The site on this target, a DUF4426 domain-containing protein from Xanthomonadaceae, posed a mixed chemical problem. An exposed β-strand offered backbone hydrogen bonds and greasy side chains, but arginines, tyrosines and glutamines surrounded it, so a binder had to meet nonpolar, polar and charged groups at close quarters.

Target sequence: MRKMPLSLALLLAACGSPPPQRRWLDRTGHAVRAANEDPTHGIRGHFVLMVRSIGQRHDLGYLNSETDYRHQTNLTIAMKTATMRQVAKRLGVEPGQLRGRRLVVLGQAQRMRIAFIDGQGRPTGKYYCQTHVRVEHPTLVEFAPD

Starting design, a 70-residue minibinder: MTLEEKAIKVFKKLKKKHPKIKGAQLFMMKSPDGKPDNELNLFYVDPDDADENSPEITVDKDSDDYKLLE

Predicted structure:
């Protein structure tokens, strides 16, 4: 195991027992499974994905690895729409042109739960999960080689 | 109160203003620093059938209603 700074905050607290290394997760299904195995902490790493669909909800943008974002192997990259515009500008494309491109995203993949509330305001007992990598800085996204 | 119970309280308040709402999805998540970052989205279709194109109301994170979801 390599001796390295633990972080930036984390880089400056170098070596000893090495910190858990950030993983390179070049298959989104593996990234999703890894995040599900530790739902409390998620999994930090470099995530490689082909962007197959793009969604937007209010001030949040989503880059999805599957055409159907509800697919169990889908990995979603979530960021504010302003951040997505900054990513696109830095990479020399329009935001919609991120579709069809391979990206490398540095972050933390976390499982999240979605609960359902019916029209009477009652909980339904239904949940499903999604796996998100939240991006707060445009420099965390780069094009990946094809 | 649980987060889900708080969300139901907010849902019922907002349904009075928007009576055609048919349900909601509560996204239970945290930011990377461990702080709550939940979302409540109210839909004009059955939430089982809602997708990214479904009309919705999202509780504004700057609102008093959102303070119950923290």
């Amino acid at each position: 195991m390599r001796k390295m700074p633990l972080s930036l905050a984390l880089l400056l607290a170098a070596c000893g027992s090495p910190p858990p290394q950030r993983r390179w997760l070049d298959r989104t299904g593996h990234a999703v499974r890894a995040a599900n195995e530790d739902p409390t902490h998620g999994i930090r790493g470099h995530f490689v994905l082909m962007v197959r669909s793009i969604g937007q909800r209010h001030d949040l943008g989503y880059l999805n690895s599957e055409t159907d974002y509800r697919h169990q192997t889908n990995l979603t990259i979530a960021m504010k729409t302003a951040t997505m515009r900054q990513v696109a500008k830095r990479l020399g494309v329009e935001p919609g042109q991120l579709r069809g491109r391979r990206l490398v995203v540095l972050g933390q993949a976390q499982r999240m739960r979605i609960a359902f509330i019916d029209g009477q305001g009652r909980p339904t007992g239904k949940y499903y999960c999604q796996t998100h990598v939240r991006v707060e800085h445009p420099t965390l996204v780069e094009f990946a080689p094809d | 109160m649980t987060l889900e119970e708080k969300a139901i309280k907010v849902f019922k308040k907002l349904k009075k203003k928007h009576p055609k709402i048919k349900g909601a999805q509560l996204f239970m998540m945290k930011s990377p620093d461990g702080k709550p970052d939940n979302e409540l989205n109210l839909f004009y279709v059955d939430p089982d059938d809602a997708d990214e194109n479904s009309p919705e109301i999202t509780v504004d994170k700057d609102s008093d209603d959102y303070k119950l979801l923290e």

Every structure and binding outcome described here was computed, and none was measured.

In the starting model, the binder's first strand paired with target residues 113 to 119, and its first helix covered target Ile117, Gly121 and Pro123. Each variant was made from, and compared with, the best design so far. All substitutions were in the binder.

Lys12Tyr+Glu56Lys changed a helix lysine lying against target Gly121 and a third-strand glutamate that paired with target Arg57 and hydrogen-bonded to His58. Its predicted affinity came out behind the starting design's. No reliable pose emerged. Lysine may have repelled Arg57, but the substitutions were not tested separately.

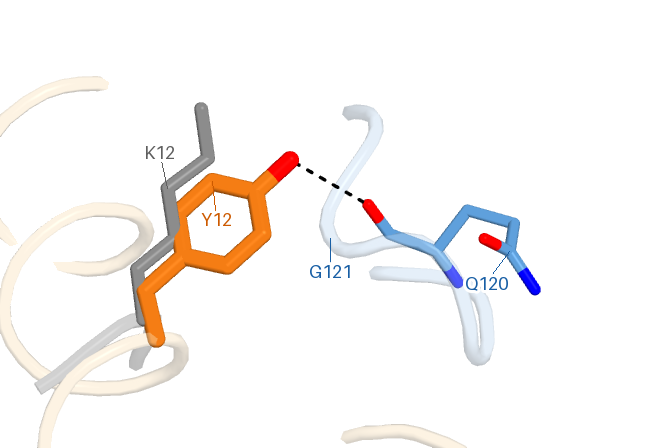
Lys12Tyr near target Gln120 and Gly121, with the old side chain gray, the new one orange and target residues blue. These views use one predicted model apiece and draw its polar contacts as dashes; some don't hold up in repeat predictions, and the text doesn't count them.

Leu26Arg+Pro47Lys replaced a leucine whose backbone bonded to target Ala115 and a loop proline resting on target Phe116. With this pair, modelled binding came out much weaker, and the placement was uncertain. Added positive charge beside a nonpolar stretch was a plausible cause.

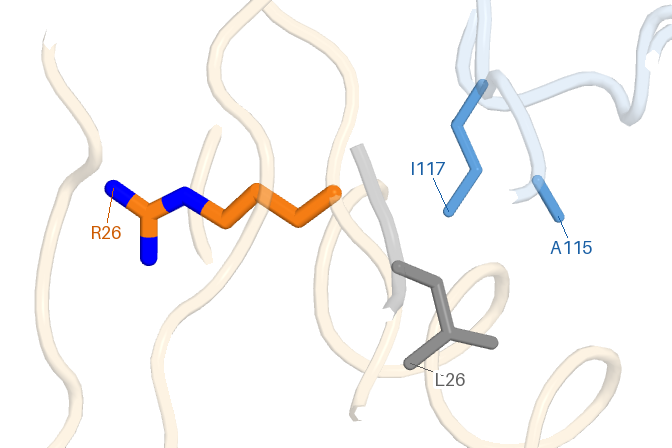
Leu26Arg, laid onto the earlier pose, near target Ala115 and Ile117.

Ala7Leu enlarged a helix residue that only grazed target Ile117. Predicted affinity was far lower, with no dependable pose. Leucine probably crowded the space where the helix met the paired strands.

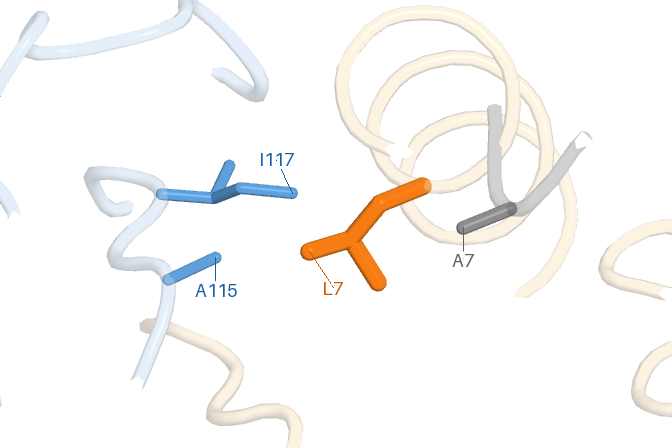
Ala7Leu near target Ala115 and Ile117.

Ala50Ser altered a loop residue whose backbone bonded to target Arg70. The computed strength of binding persisted. Serine made no lasting contact, but the binder's Pro47 backbone took up Arg70, Gln25 bonded to target Tyr128 and Glu39 paired with target Arg57, perhaps compensating.

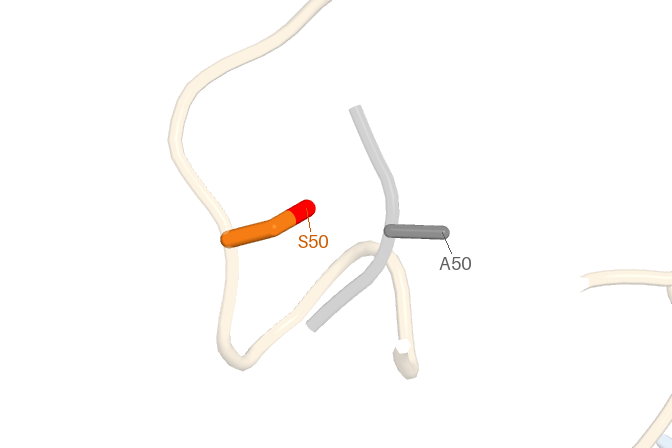
Ala50Ser, with the old binder laid onto the new pose.

Asp51Ser+Glu56Gln removed the charges of a loop aspartate near target Arg57 and Tyr69 and of the glutamate paired with Arg57. The pair was predicted to be neutral for binding. Ser51 settled against Tyr69, and Gln56 still touched Arg57. Binder Glu39 supplied the salt bridge instead, which suggested that Glu56 was replaceable.

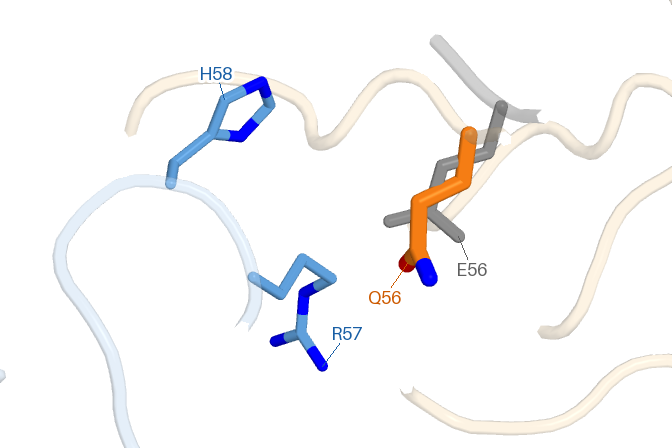
Glu56Gln near target Arg57 and His58.

Met28Trp+Ala50Trp replaced the alanine bonded to target Arg70 and a strand methionine that lay against target Arg113 and Ala115, its backbone bonded to Arg113. The modelled interaction was weakened, and no trustworthy pose resulted. Either bulky ring might have been hard to accommodate.

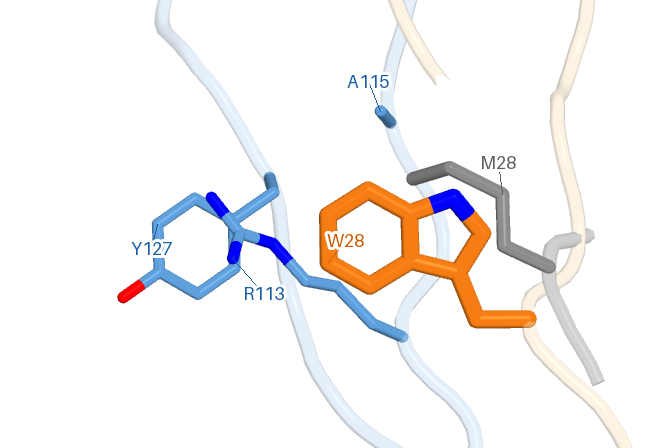
Met28Trp near target Arg113, Ala115 and Tyr127.

Pro47Phe exchanged the proline on target Phe116 for an aromatic residue. Predicted affinity came out behind. Phenylalanine touched target Phe116 and Arg70 and bonded to Arg70 through its backbone, but binder Glu56 and Thr58 lost their hydrogen bonds to target His58. Proline's rigidity may have mattered more than extra contact.

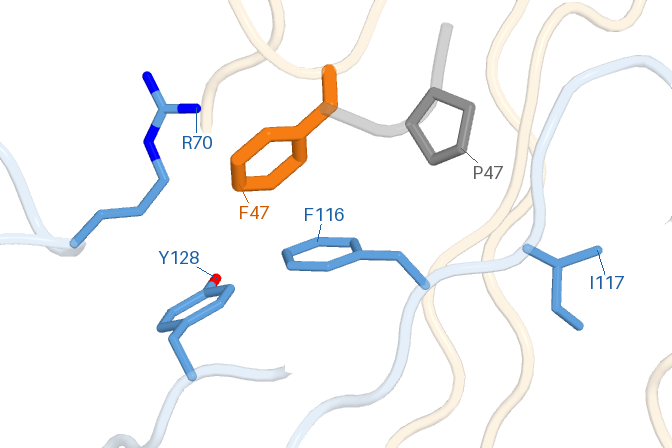
Pro47Phe near target Arg70, Phe116 and Tyr128.

Met28Arg charged the position lying against target Arg113 and Ala115. Computed binding came out weaker. The backbone bond survived, but the side-chain packing disappeared, as did binder Pro47's contact with target Phe116. Arginine was presumably a poor neighbour for another arginine.

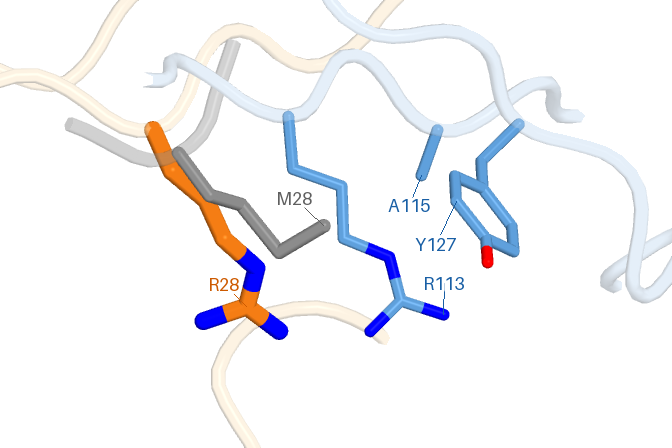
Met28Arg near target Arg113, Ala115 and Tyr127.

Leu40Asn changed a second-strand leucine that scarcely reached target Ile117. Predicted affinity was much lower, and the pose was unresolved. Such slight contact explained little; the leucine may have supported the binder's own hydrophobic core.

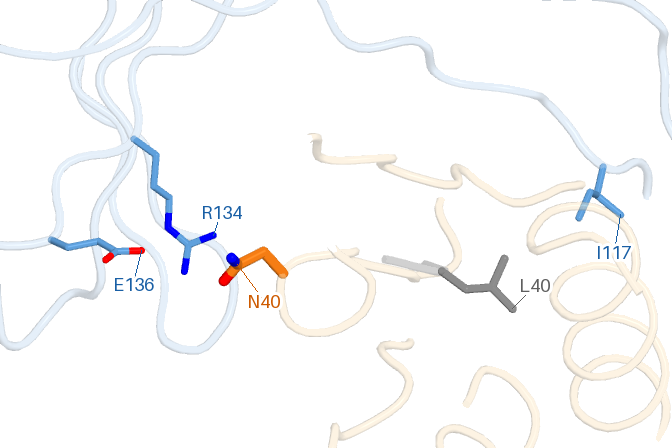
Leu40Asn, laid onto the earlier pose, near target Ile117, Arg134 and Glu136.

Ser31Asp+Asp48Tyr changed a loop serine at the fringe of target Gln110 and an aspartate paired with target Lys126. The modelled strength of binding held level. Asp31 only brushed target Arg134, while Tyr48 leaned on target Phe116, possibly offsetting the lost salt bridge.

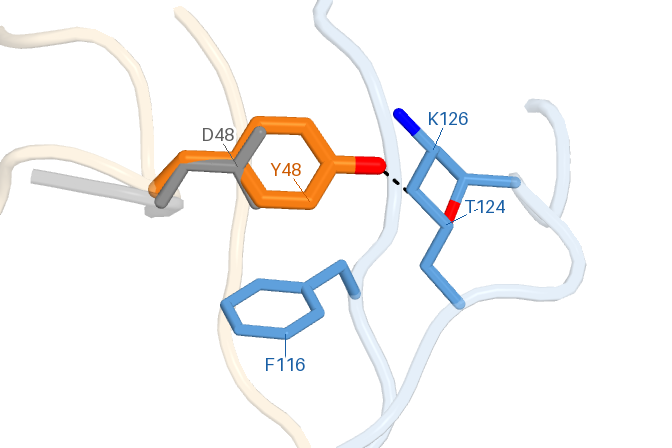
Asp48Tyr near target Phe116, Thr124 and Lys126.

Pro47Asp put an acid in place of the proline on target Phe116. It was predicted to be detrimental to binding. Aspartate still touched the ring, but binder Glu56 lost its bond to target His58. As with phenylalanine, the loop may have missed proline's constraint.

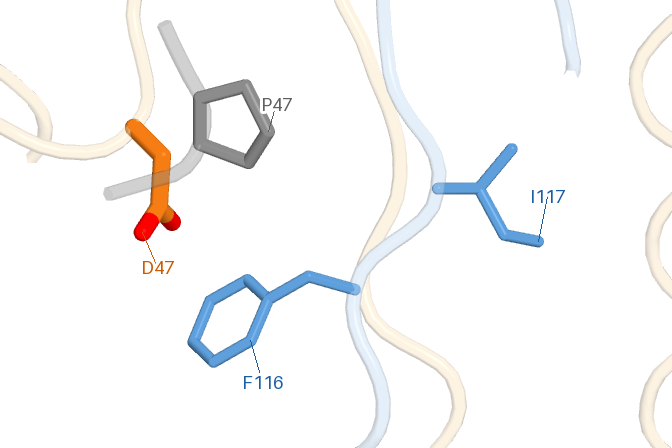
Pro47Asp near target Phe116 and Ile117.

Lys12Pro replaced the helix lysine against target Gly121. The computed interaction was greatly weakened, with no credible pose. Proline lacks the amide hydrogen a helix needs and probably distorted this one.

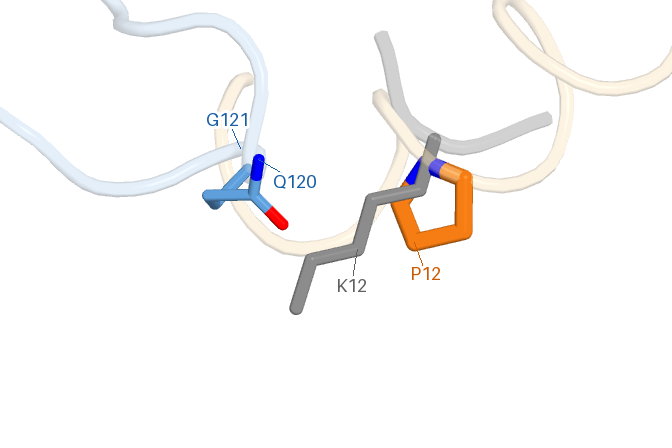
Lys12Pro, laid onto the earlier pose, near target Gln120 and Gly121.

Glu56Asp shortened the acid that engaged target Arg57 and His58. Its predicted affinity came out ahead, and it became the best design so far. Aspartate itself held no stable contact. Instead, binder Glu39 and Phe27 engaged Arg57, and Asp51 bonded to target Tyr69. Rearrangement may have helped, although the Glu39 bridge had also appeared in variants that merely tied.

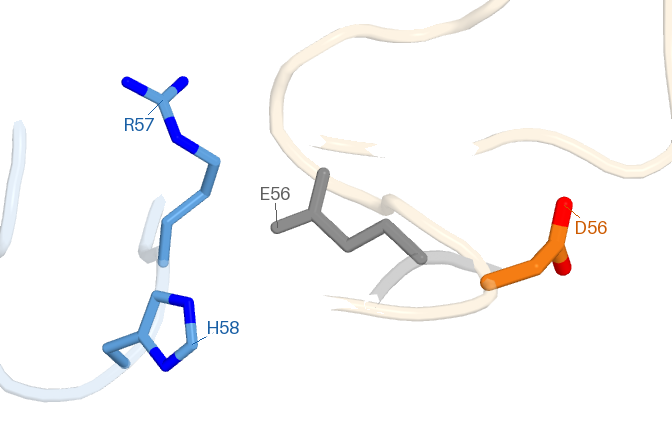
Glu56Asp near target Arg57 and His58.

Phe27Gln+Lys30Asn, built on Glu56Asp, replaced a strand phenylalanine touching target Arg57, Met112 and Ile114 and a loop lysine just reaching target Arg134. Modelled binding came out much stronger, and both substitutions were carried forward. Of those partners, Gln27 kept only Met112. Asn30 bonded to the backbone of target Thr40 and, through its own backbone, to Gln110. Binder Met29 gained target Gln110 and Arg111, and the Pro32 backbone bonded to target Gln108, while the helix shed some contacts. Better seating of this loop, with less positive charge near Arg134, was a likely reason, though neither substitution could be credited alone.

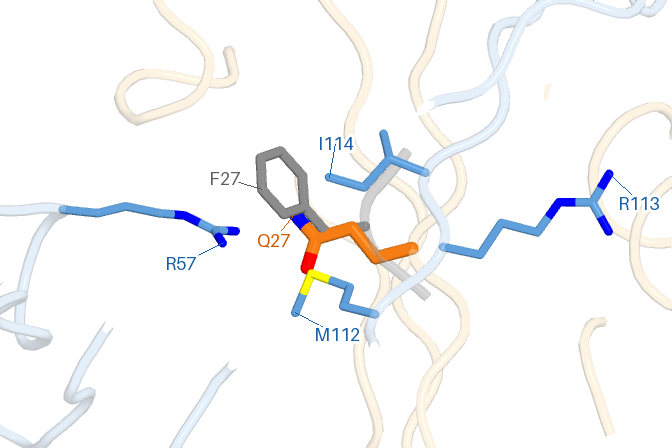
Phe27Gln near target Arg57, Met112 and Ile114.

Asp37Gln+Asn53Gly changed loop residues that paired with target Arg134 and rested on target Arg57, respectively. Predicted affinity was lower than for the new best design so far. Gln37 found no steady partner, and Gly53 hardly touched the target. Losing both arginine contacts probably contributed, and binder Glu52 also shifted off target Arg70.

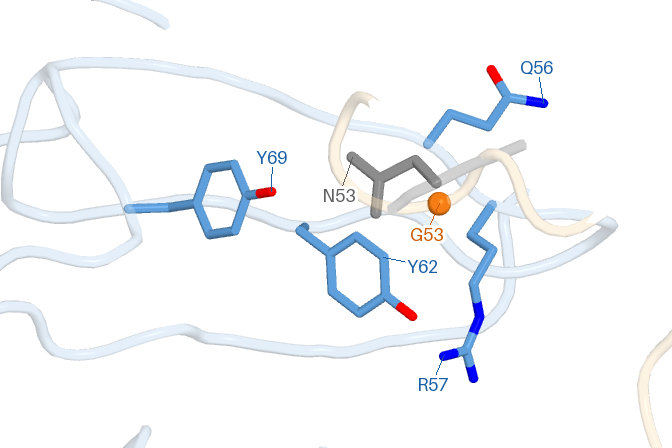
Asn53Gly near target Gln56, Arg57, Tyr62 and Tyr69.

Gln27Arg+Glu52Arg replaced the glutamine on target Met112 and a loop glutamate that bonded to target Tyr69 and Tyr128 and paired with Arg70. The computed strength of binding shrank. Arg27 reached target Met112 and Ile114, and Arg52 bonded to target Asn64, Thr76 and Gln130. However, the Arg70 salt bridge vanished, as did bonds from binder Asn41 and Thr58 to target Arg57. Extra positive charge probably suited this arginine-rich surface poorly.

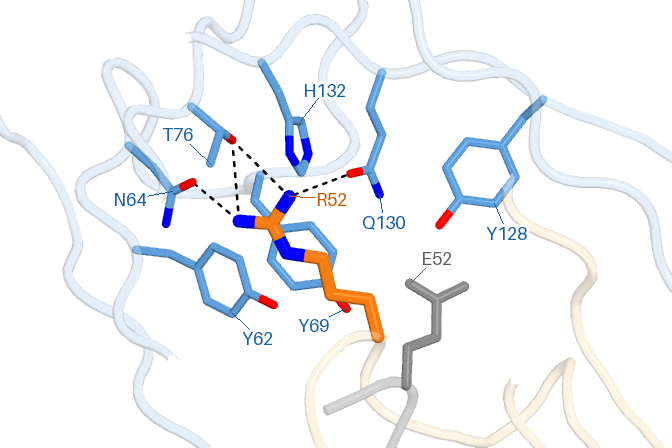
Glu52Arg near target Asn64, Tyr69, Thr76 and Gln130.

Ala50Gly trimmed an alanine that by then only skirted target Arg70. It was predicted to be detrimental to binding. Glycine made no persistent contact; binder Asp51 engaged Arg70, but Glu52 lost its bond to target Tyr69 and Asn41 its bond to Arg57. Since serine had been tolerated earlier, glycine may have left the loop too flexible.

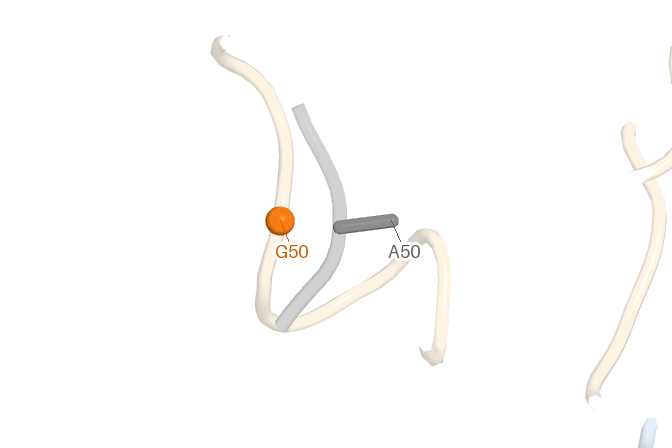
Ala50Gly in the binder's loop.

Met28Leu+Met29Tyr replaced the methionines lying against target Arg113 and against target Gln110, Arg111 and Met112. The modelled interaction was weakened. Both new residues kept those contacts, and Tyr29 added target Arg134, but the hydrogen bonds from binder Asn30 and Pro32 were lost. The less pliable side chains may have displaced that loop.

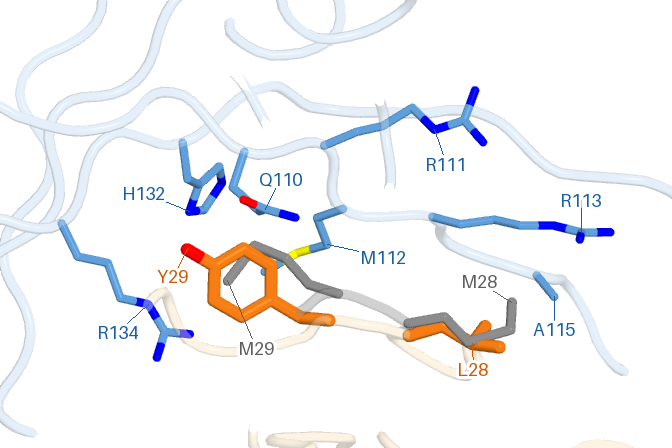
Met28Leu+Met29Tyr near target Gln110, Arg111, Met112, Arg113 and Arg134.

Ala24Pro+Gln25Glu changed a strand alanine whose backbone bonded to target Ile117 and a glutamine lying on target Ile114 and Phe116. Predicted affinity came out far behind, without a reliable pose. Proline likely disrupted strand pairing, though a charge against nonpolar residues could also have hurt.

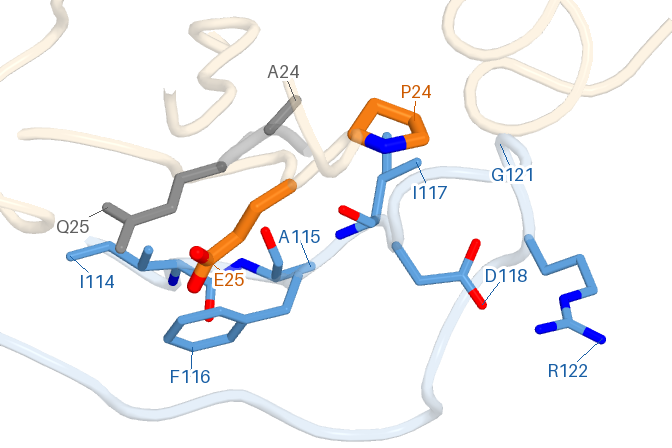
Ala24Pro+Gln25Glu, laid onto the earlier pose, near target Ile114, Phe116 and Ile117.

The best design overall carried Phe27Gln+Lys30Asn+Glu56Asp. It was predicted to bind far better than the starting design, with a confidently modelled interface.

Final sequence: MTLEEKAIKVFKKLKKKHPKIKGAQLQMMNSPDGKPDNELNLFYVDPDDADENSPDITVDKDSDDYKLLE

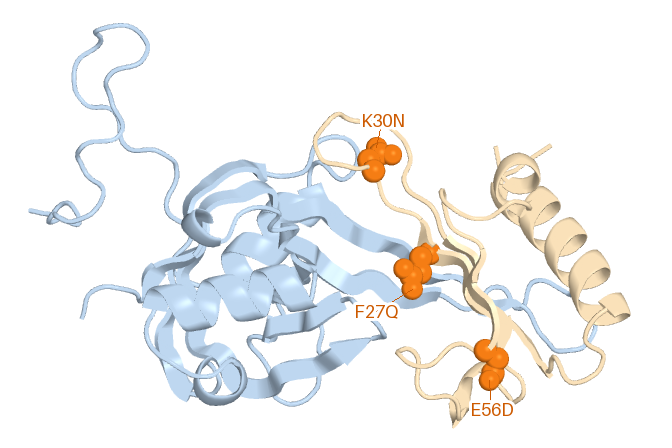
The final complex, with the target pale blue, the binder pale orange and side chains differing from the start as orange spheres.

The predictions favored a binder strand paired with target Arg113, Ala115, Ile117 and Gly119 through the backbones of Met28, Leu26, Ala24 and Lys22, with binder Phe11 covering Ile117 and Gly121. On the binder, they favored a small residue at 7, leucine at 40, methionines at 28 and 29, and proline at 47 against target Phe116. Neutral amides at 27 and 30, tested together, accompanied the loop's hydrogen bonds to target Thr40, Gln108 and Gln110. Binder acids Asp37, Glu39 and Glu52 complemented target Arg134, Arg57 and Arg70, while position 48 tolerated tyrosine in a paired substitution, and 56 did best as an aspartate without steady contact.

The predictions disfavored added positive charge, proline within the helix or pairing strand, extra bulk at 7 or around 28 and 29, and glycine at 50. Several of these lessons rested on paired substitutions, and extra contacts at one position were no guarantee of stronger predicted binding.